Side-chain choices for a minibinder against a UPF0297 protein

A lone tyrosine stands out among the aliphatic, charged and polar side chains of a mostly helical site on the target, UPF0297 protein KCTCHS21_42200 from Bacillota. All structures and binding effects here are computed, not measured.

Target sequence: MSSSDNNHLDHTVKFNVVADPQEVSSRDILFTVHDALVEKEYHPINQIVGYLLSGDPAFIPRHNNARSLIRKKERDELIEELVRFYLQQNR

Starting binder, 91 residues: MSLEEIKRYMEELAELAAFGDPTEEQAKTIGTLHLLLYQLAVRKIAKEAPSKEEAARMIKELTKKAKKEVIWAGKKMLENALRRAANGESQ

Modelled complex:
Amino acid sequence: MSSSDNNHLDHTVKFNVVADPQEVSSRDILFTVHDALVEKEYHPINQIVGYLLSGDPAFIPRHNNARSLIRKKERDELIEELVRFYLQQNR
Amino acid sequence: MSLEEIKRYMEELAELAAFGDPTEEQAKTIGTLHLLLYQLAVRKIAKEAPSKEEAARMIKELTKKAKKEVIWAGKKMLENALRRAANGESQ
Repeated sequence: MSSSDNNHLDHTVKFNVVADPQEVSSRDILFTVHDALVEKEYHPINQIVGYLLSGDPAFIPRHNNARSLIRKKERDELIEELVRFYLQQNR
Repeated sequence: MSLEEIKRYMEELAELAAFGDPTEEQAKTIGTLHLLLYQLAVRKIAKEAPSKEEAARMIKELTKKAKKEVIWAGKKMLENALRRAANGESQ
């Protein structure tokens, strides 16, 4: 089933993320929230944009603690991360 | 993120739309990010301006700038689409 590649990659990534500073990065929050939205069968972009435009946390489900996570950063930090990432990827 | 940084990102997104030959979906994403930044700038002006009159003036100028960017980028995207159609017909 799982191979040795899966074992060393999963442990390394998980350890590095957990062991990093006390605060969760904007990127990590956005990925976790995106995954929670996919699992709840929402359109992730529509819901994230809805939250960022309105500030209404109801756009984000409680699943996987996503609602609490997205509120840990100011919306301007999350918007900045989205814009920086998009420009980096599409220039 | 400062007001000047927000305005710079808005310009960069408009330039990406104008010169990056975006697909329809990419153009929608760029427009969404541009709108998010515009709203963030409006909130920052409302919070930081020295008076309501100055905030109104700054928001009016920001809105005019944002509208010019959208129109300009839209014109460039149309020009690129027409150029591609002409080149495709010649091939």

That tyrosine is target Y86, and the binder meets the site mainly with its first two helices. Each variant mutates the template, meaning the best binder so far, initially the starting sequence.

Binder M1, in the N-terminal loop, rests against target E80. Is M1K predicted to help, hurt or be neutral?

Result: It hurts badly, and no reliable complex is predicted. Lysine might seem to suit an acidic neighbor, but methionine's nonpolar packing probably matters more here.

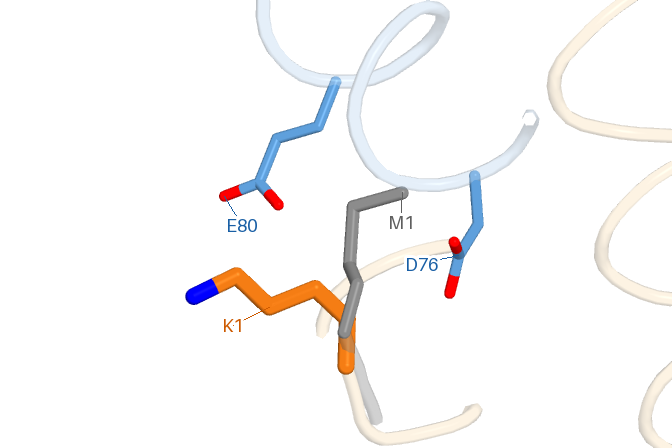
M1K near target D76 and E80, with the old side chain gray, the new one orange and target residues blue. Each close-up shows one of several predicted models, with close polar atoms joined by dashes; the text counts only contacts that most of the models share.

Binder L16 in helix 1 touches target Y86 and N90, while L36 in helix 2 sits against target L52, L53 and I79. Would you keep or drop the variant with L16F and L36F?

Result: Drop it; predicted binding suffers greatly. The binder has no convincing placement. One or both rings may be too bulky, but the pair cannot tell us which.

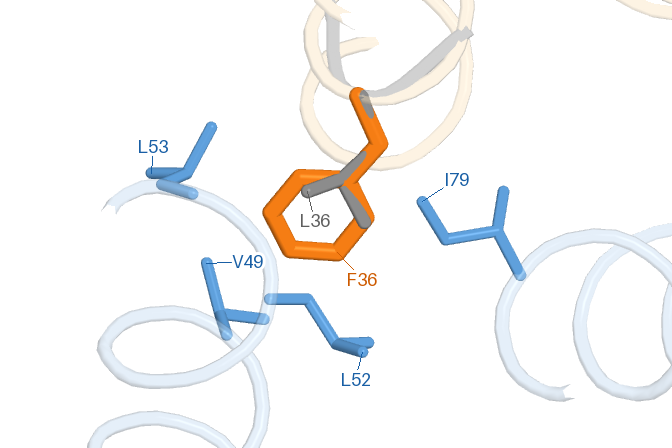
L36F, laid onto the template's pose, with target V49, L52, L53 and I79.

Binder E5 in helix 1 has no steady target contact, and T29 in helix 2 touches target Y86. If the binder carried E5K and T29I, would binding get stronger?

Result: Yes, it is predicted to strengthen, and both mutations enter the template. K5 forms a salt bridge with target E80, and I29 stays against Y86. Binder M1 gains packing and a backbone hydrogen bond to target D76, and binder Y9 now touches E80. Charge pairing, a more hydrophobic partner for Y86, or both could explain the gain.

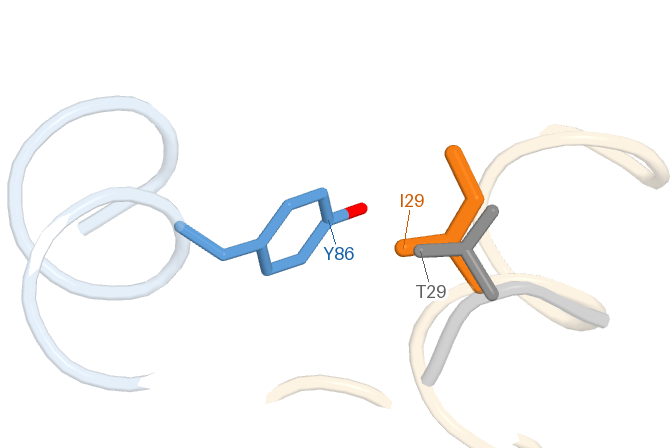
T29I beside target Y86.

Binder M1 now lies against target D76 and E80. How should M1Y rank against the template?

Result: Far below it in predicted binding, with no dependable bound arrangement. A rigid ring may not fit where flexible methionine does.

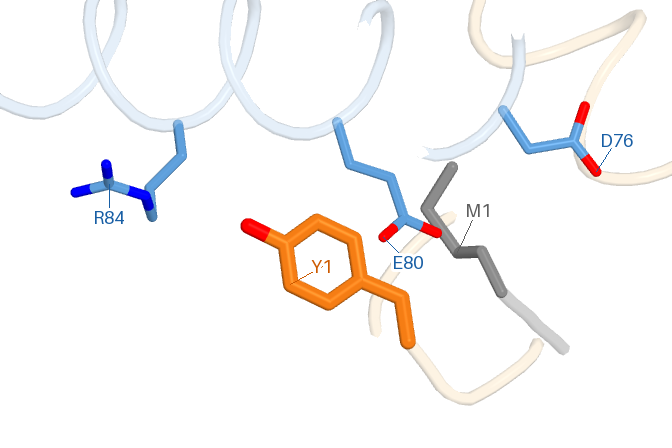
M1Y with target D76, E80 and R84.

In helix 1, binder K5 pairs with target E80, and E12 leans on target L87. Which direction does binding move with K5T and E12S?

Result: Downward, in the prediction, so the template stays. S12 still touches L87, but T5 has no steady partner. The lost salt bridge is a plausible cause, although this variant does not isolate it.

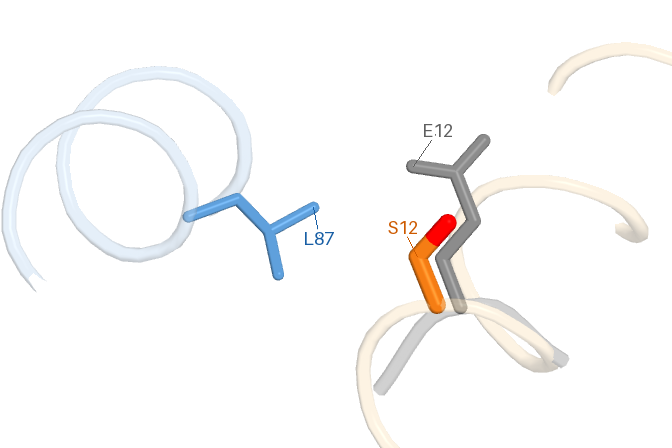
E12S beside target L87.

Binder Y9 in helix 1 hydrogen-bonds to target E80 and spans E80, V83, R84 and L87; binder I29 touches target Y86. If I introduce Y9A and I29V, does binding go down?

Result: Yes, predicted binding drops sharply, and the binder's position becomes uncertain. Both mutations remove packing surface. Y9A removes much more and is the likelier culprit, but I29V may contribute.

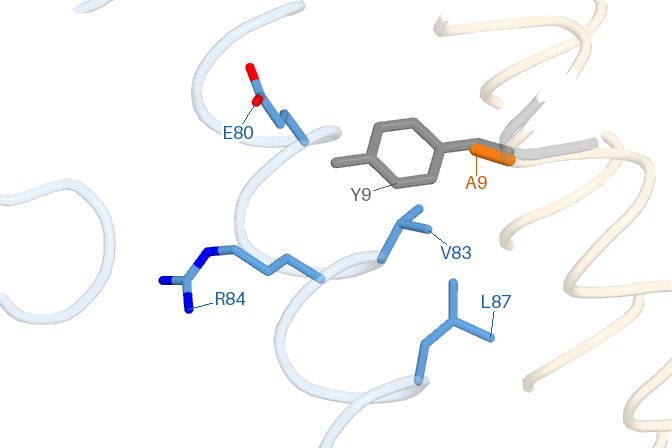
Y9A with target E80, V83, R84 and L87.

Binder L35 in helix 2 contacts target L53. Does L35F help, hurt or make no difference?

Result: It is predicted to be neutral, and the template keeps leucine. F35 also contacts L53, suggesting room for either hydrophobic shape.

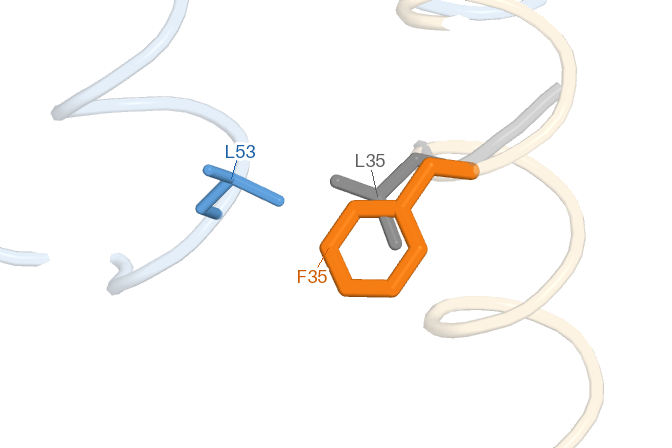
L35F beside target L53.

Binder L33 in helix 2 nestles against target V83 and Y86. Would you keep or drop L33W?

Result: Drop it; computed binding is far poorer. No trustworthy complex emerges, probably because the large indole crowds a space that suits leucine.

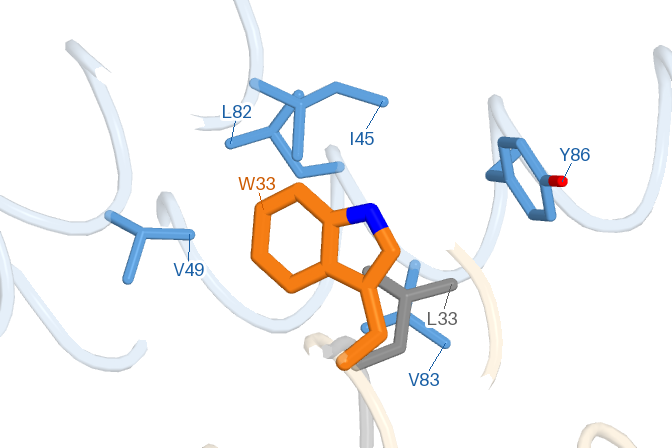
L33W with target I45, V49, L82, V83 and Y86.

Take the same leucine against target V83 and Y86. Would L33E make binding stronger?

Result: No, it is expected to weaken greatly, and the model finds no secure placement. Glutamate is nearer leucine's size, but burying its charge against nonpolar surfaces is likely costly.

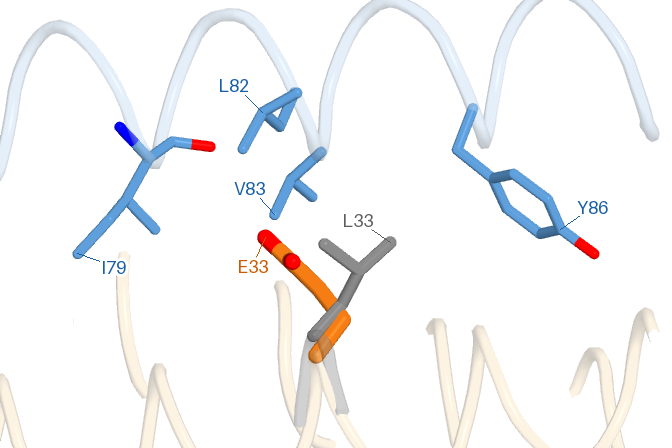
L33E, laid onto the template's pose, with target I79, L82, V83 and Y86.

Binder M1 contacts target D76 and E80, and I30 in helix 2 touches target Y86. Where should a variant with M1N and I30Y rank?

Result: Far below the template in predicted binding, without a well-defined complex. Losing methionine could be enough, given the other mutations there, so the effect of Y30 remains unknown.

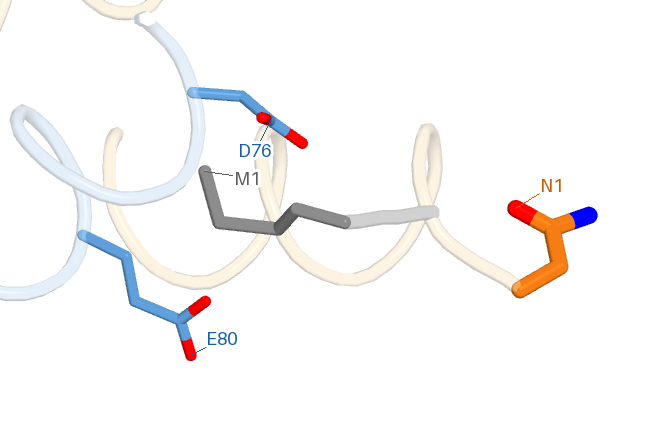
M1N, laid onto the template's pose, with target D76 and E80.

Binder L40 in helix 2 presses against target D76. Which way does binding move with L40A?

Result: Upward, by prediction, and L40A joins the template. A40 only grazes target D76 and I79. Binder R43 gains a salt bridge to D76, while M1 loses its backbone hydrogen bond to that residue. Trimming the leucine may free the carboxylate for a charged partner.

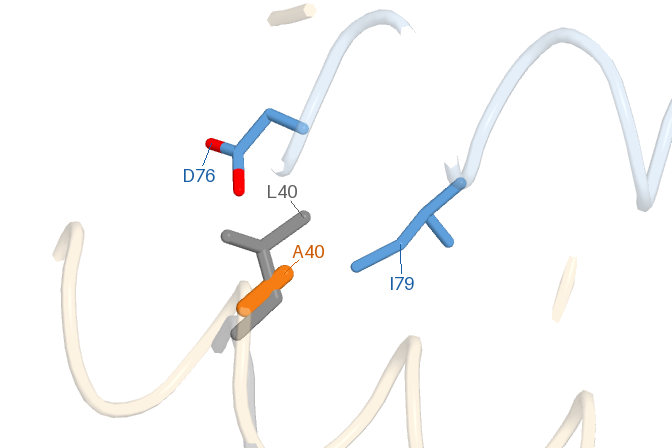
L40A with target D76 and I79.

Binder Q39 in helix 2 just brushes target L53. If I introduce Q39F, does binding go down?

Result: No, predicted binding holds steady, and Q39 stays. The ring also makes only glancing contact with L53, so it apparently adds little packing.

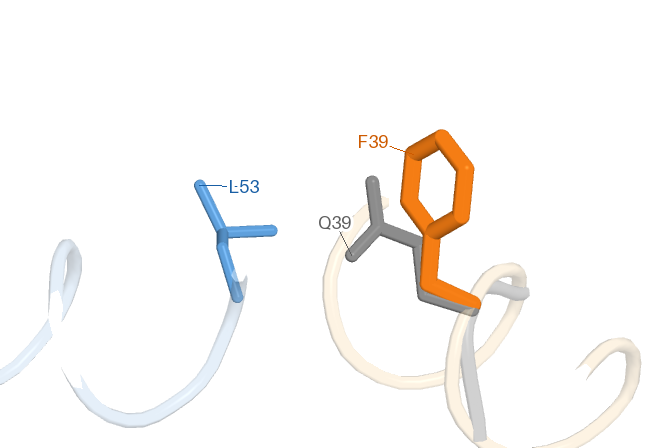
Q39F beside target L53.

In this template, binder E12 touches target L87 and forms a salt bridge with target R91. Is E12D helpful, harmful or neutral?

Result: Neutral in the prediction, so it is not carried forward. The shorter aspartate keeps the L87 contact but loses the bridge, which suggests that this charge pair contributes little.

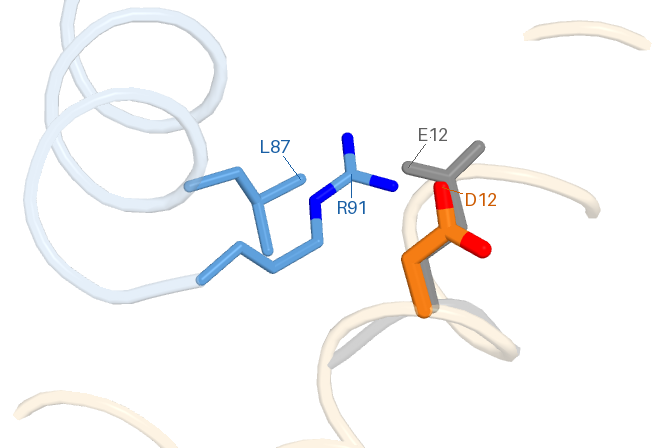
E12D with target L87 and R91.

Binder L33 still sits against target V83 and Y86. Would you keep or drop L33Y?

Result: Drop it; modelled binding suffers severely. The binder shifts, Y33 has no steady target contact, and binder Y9 loses its packing against target E80. As with tryptophan, the ring seems not to fit leucine's place.

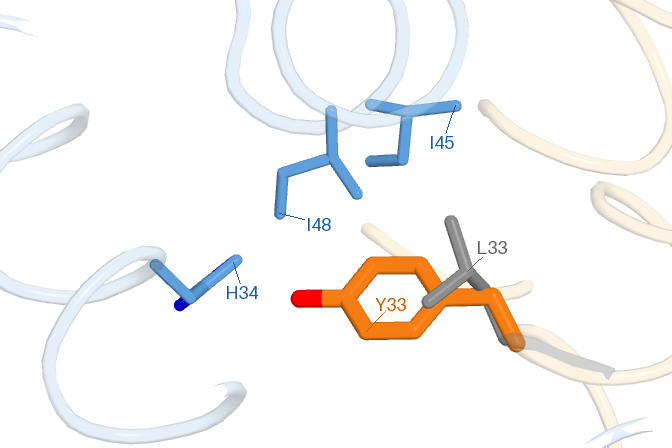
L33Y, with the old binder laid onto the new pose, and target H34, I45 and I48.

Binder L37 in helix 2 lies against target I79 and V83. If the binder carried L37E, would it bind more strongly?

Result: No, it is predicted to bind far more weakly, with no credible docked position. A carboxylate here would probably shed water without gaining a polar partner.

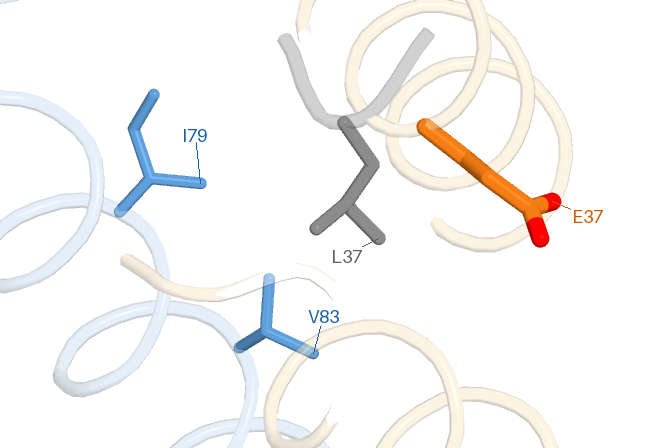
L37E, laid onto the template's pose, with target I79 and V83.

Binder E12 touches target L87 and pairs with R91. Binder R43, in helix 2, pairs with target D76 but also lies against the like-charged R75. How should a variant with E12K and R43E rank?

Result: Level with the template in predicted binding, so neither mutation is kept. K12 retains only the L87 contact, E43 pairs with R75 instead of D76, and binder M1 regains its backbone hydrogen bond to D76. The gains and losses may cancel, or each may be small.

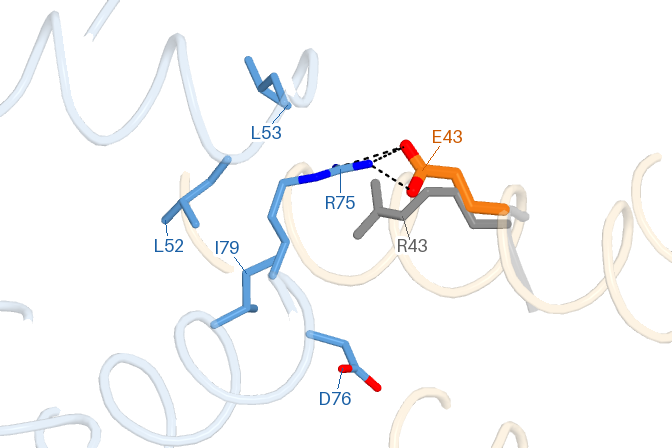
R43E with target L52, L53, R75, D76 and I79.

Binder K44 in helix 2 makes no consistent contact with the target. Which direction does binding move with K44Y?

Result: Nowhere; predicted binding stays about flat, and K44 remains. Tyrosine finds no steady partner either, so this position probably lies outside the interface. Binder L13 picks up a contact with target V83, without evident benefit.

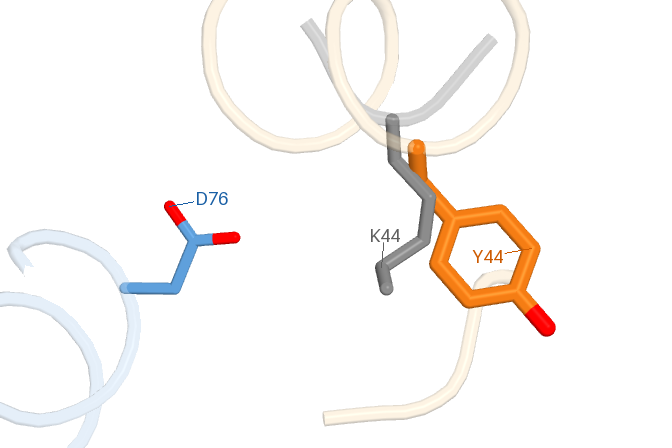
K44Y with target D76.

The best design carries E5K, T29I and L40A. It ranks far above the start in predicted binding, and its interface is modelled with confidence.

Final sequence: MSLEKIKRYMEELAELAAFGDPTEEQAKIIGTLHLLLYQAAVRKIAKEAPSKEEAARMIKELTKKAKKEVIWAGKKMLENALRRAANGESQ

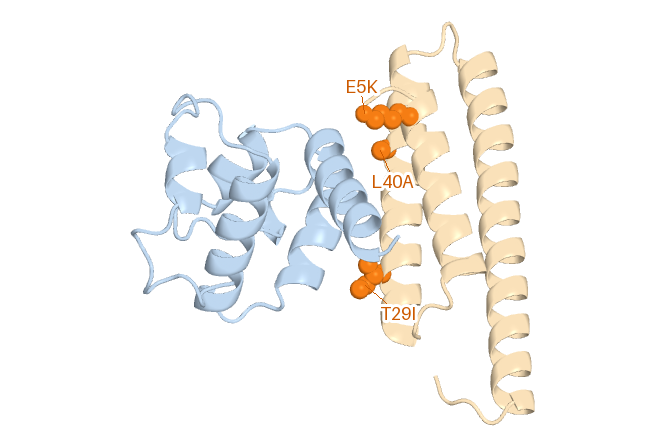
The final complex, with the target pale blue, the binder pale orange and side chains that differ from the start as orange spheres.

For this target, the predictions favor an aliphatic core on binder helix 2: L33 against target V83 and Y86, L37 against I79 and V83, and L36 against L52, L53 and I79. Binder L16, I29 and I30 surround target Y86, and the ring of binder Y9 spans target E80, V83 and L87. Of these, only L33 and L37 are tested alone; support for the rest comes from contacts and paired mutations.

Near target D76 and E80, the predictions favor methionine at binder position 1, a small side chain at 40 and, with less certainty, lysine at 5. Binder positions 12, 35, 39, 43 and 44 appear more tolerant. The predictions argue against large aromatics at 33, glutamate at 33 or 37, replacing M1, enlarging L16 and L36 together, and shrinking Y9 and I29 together.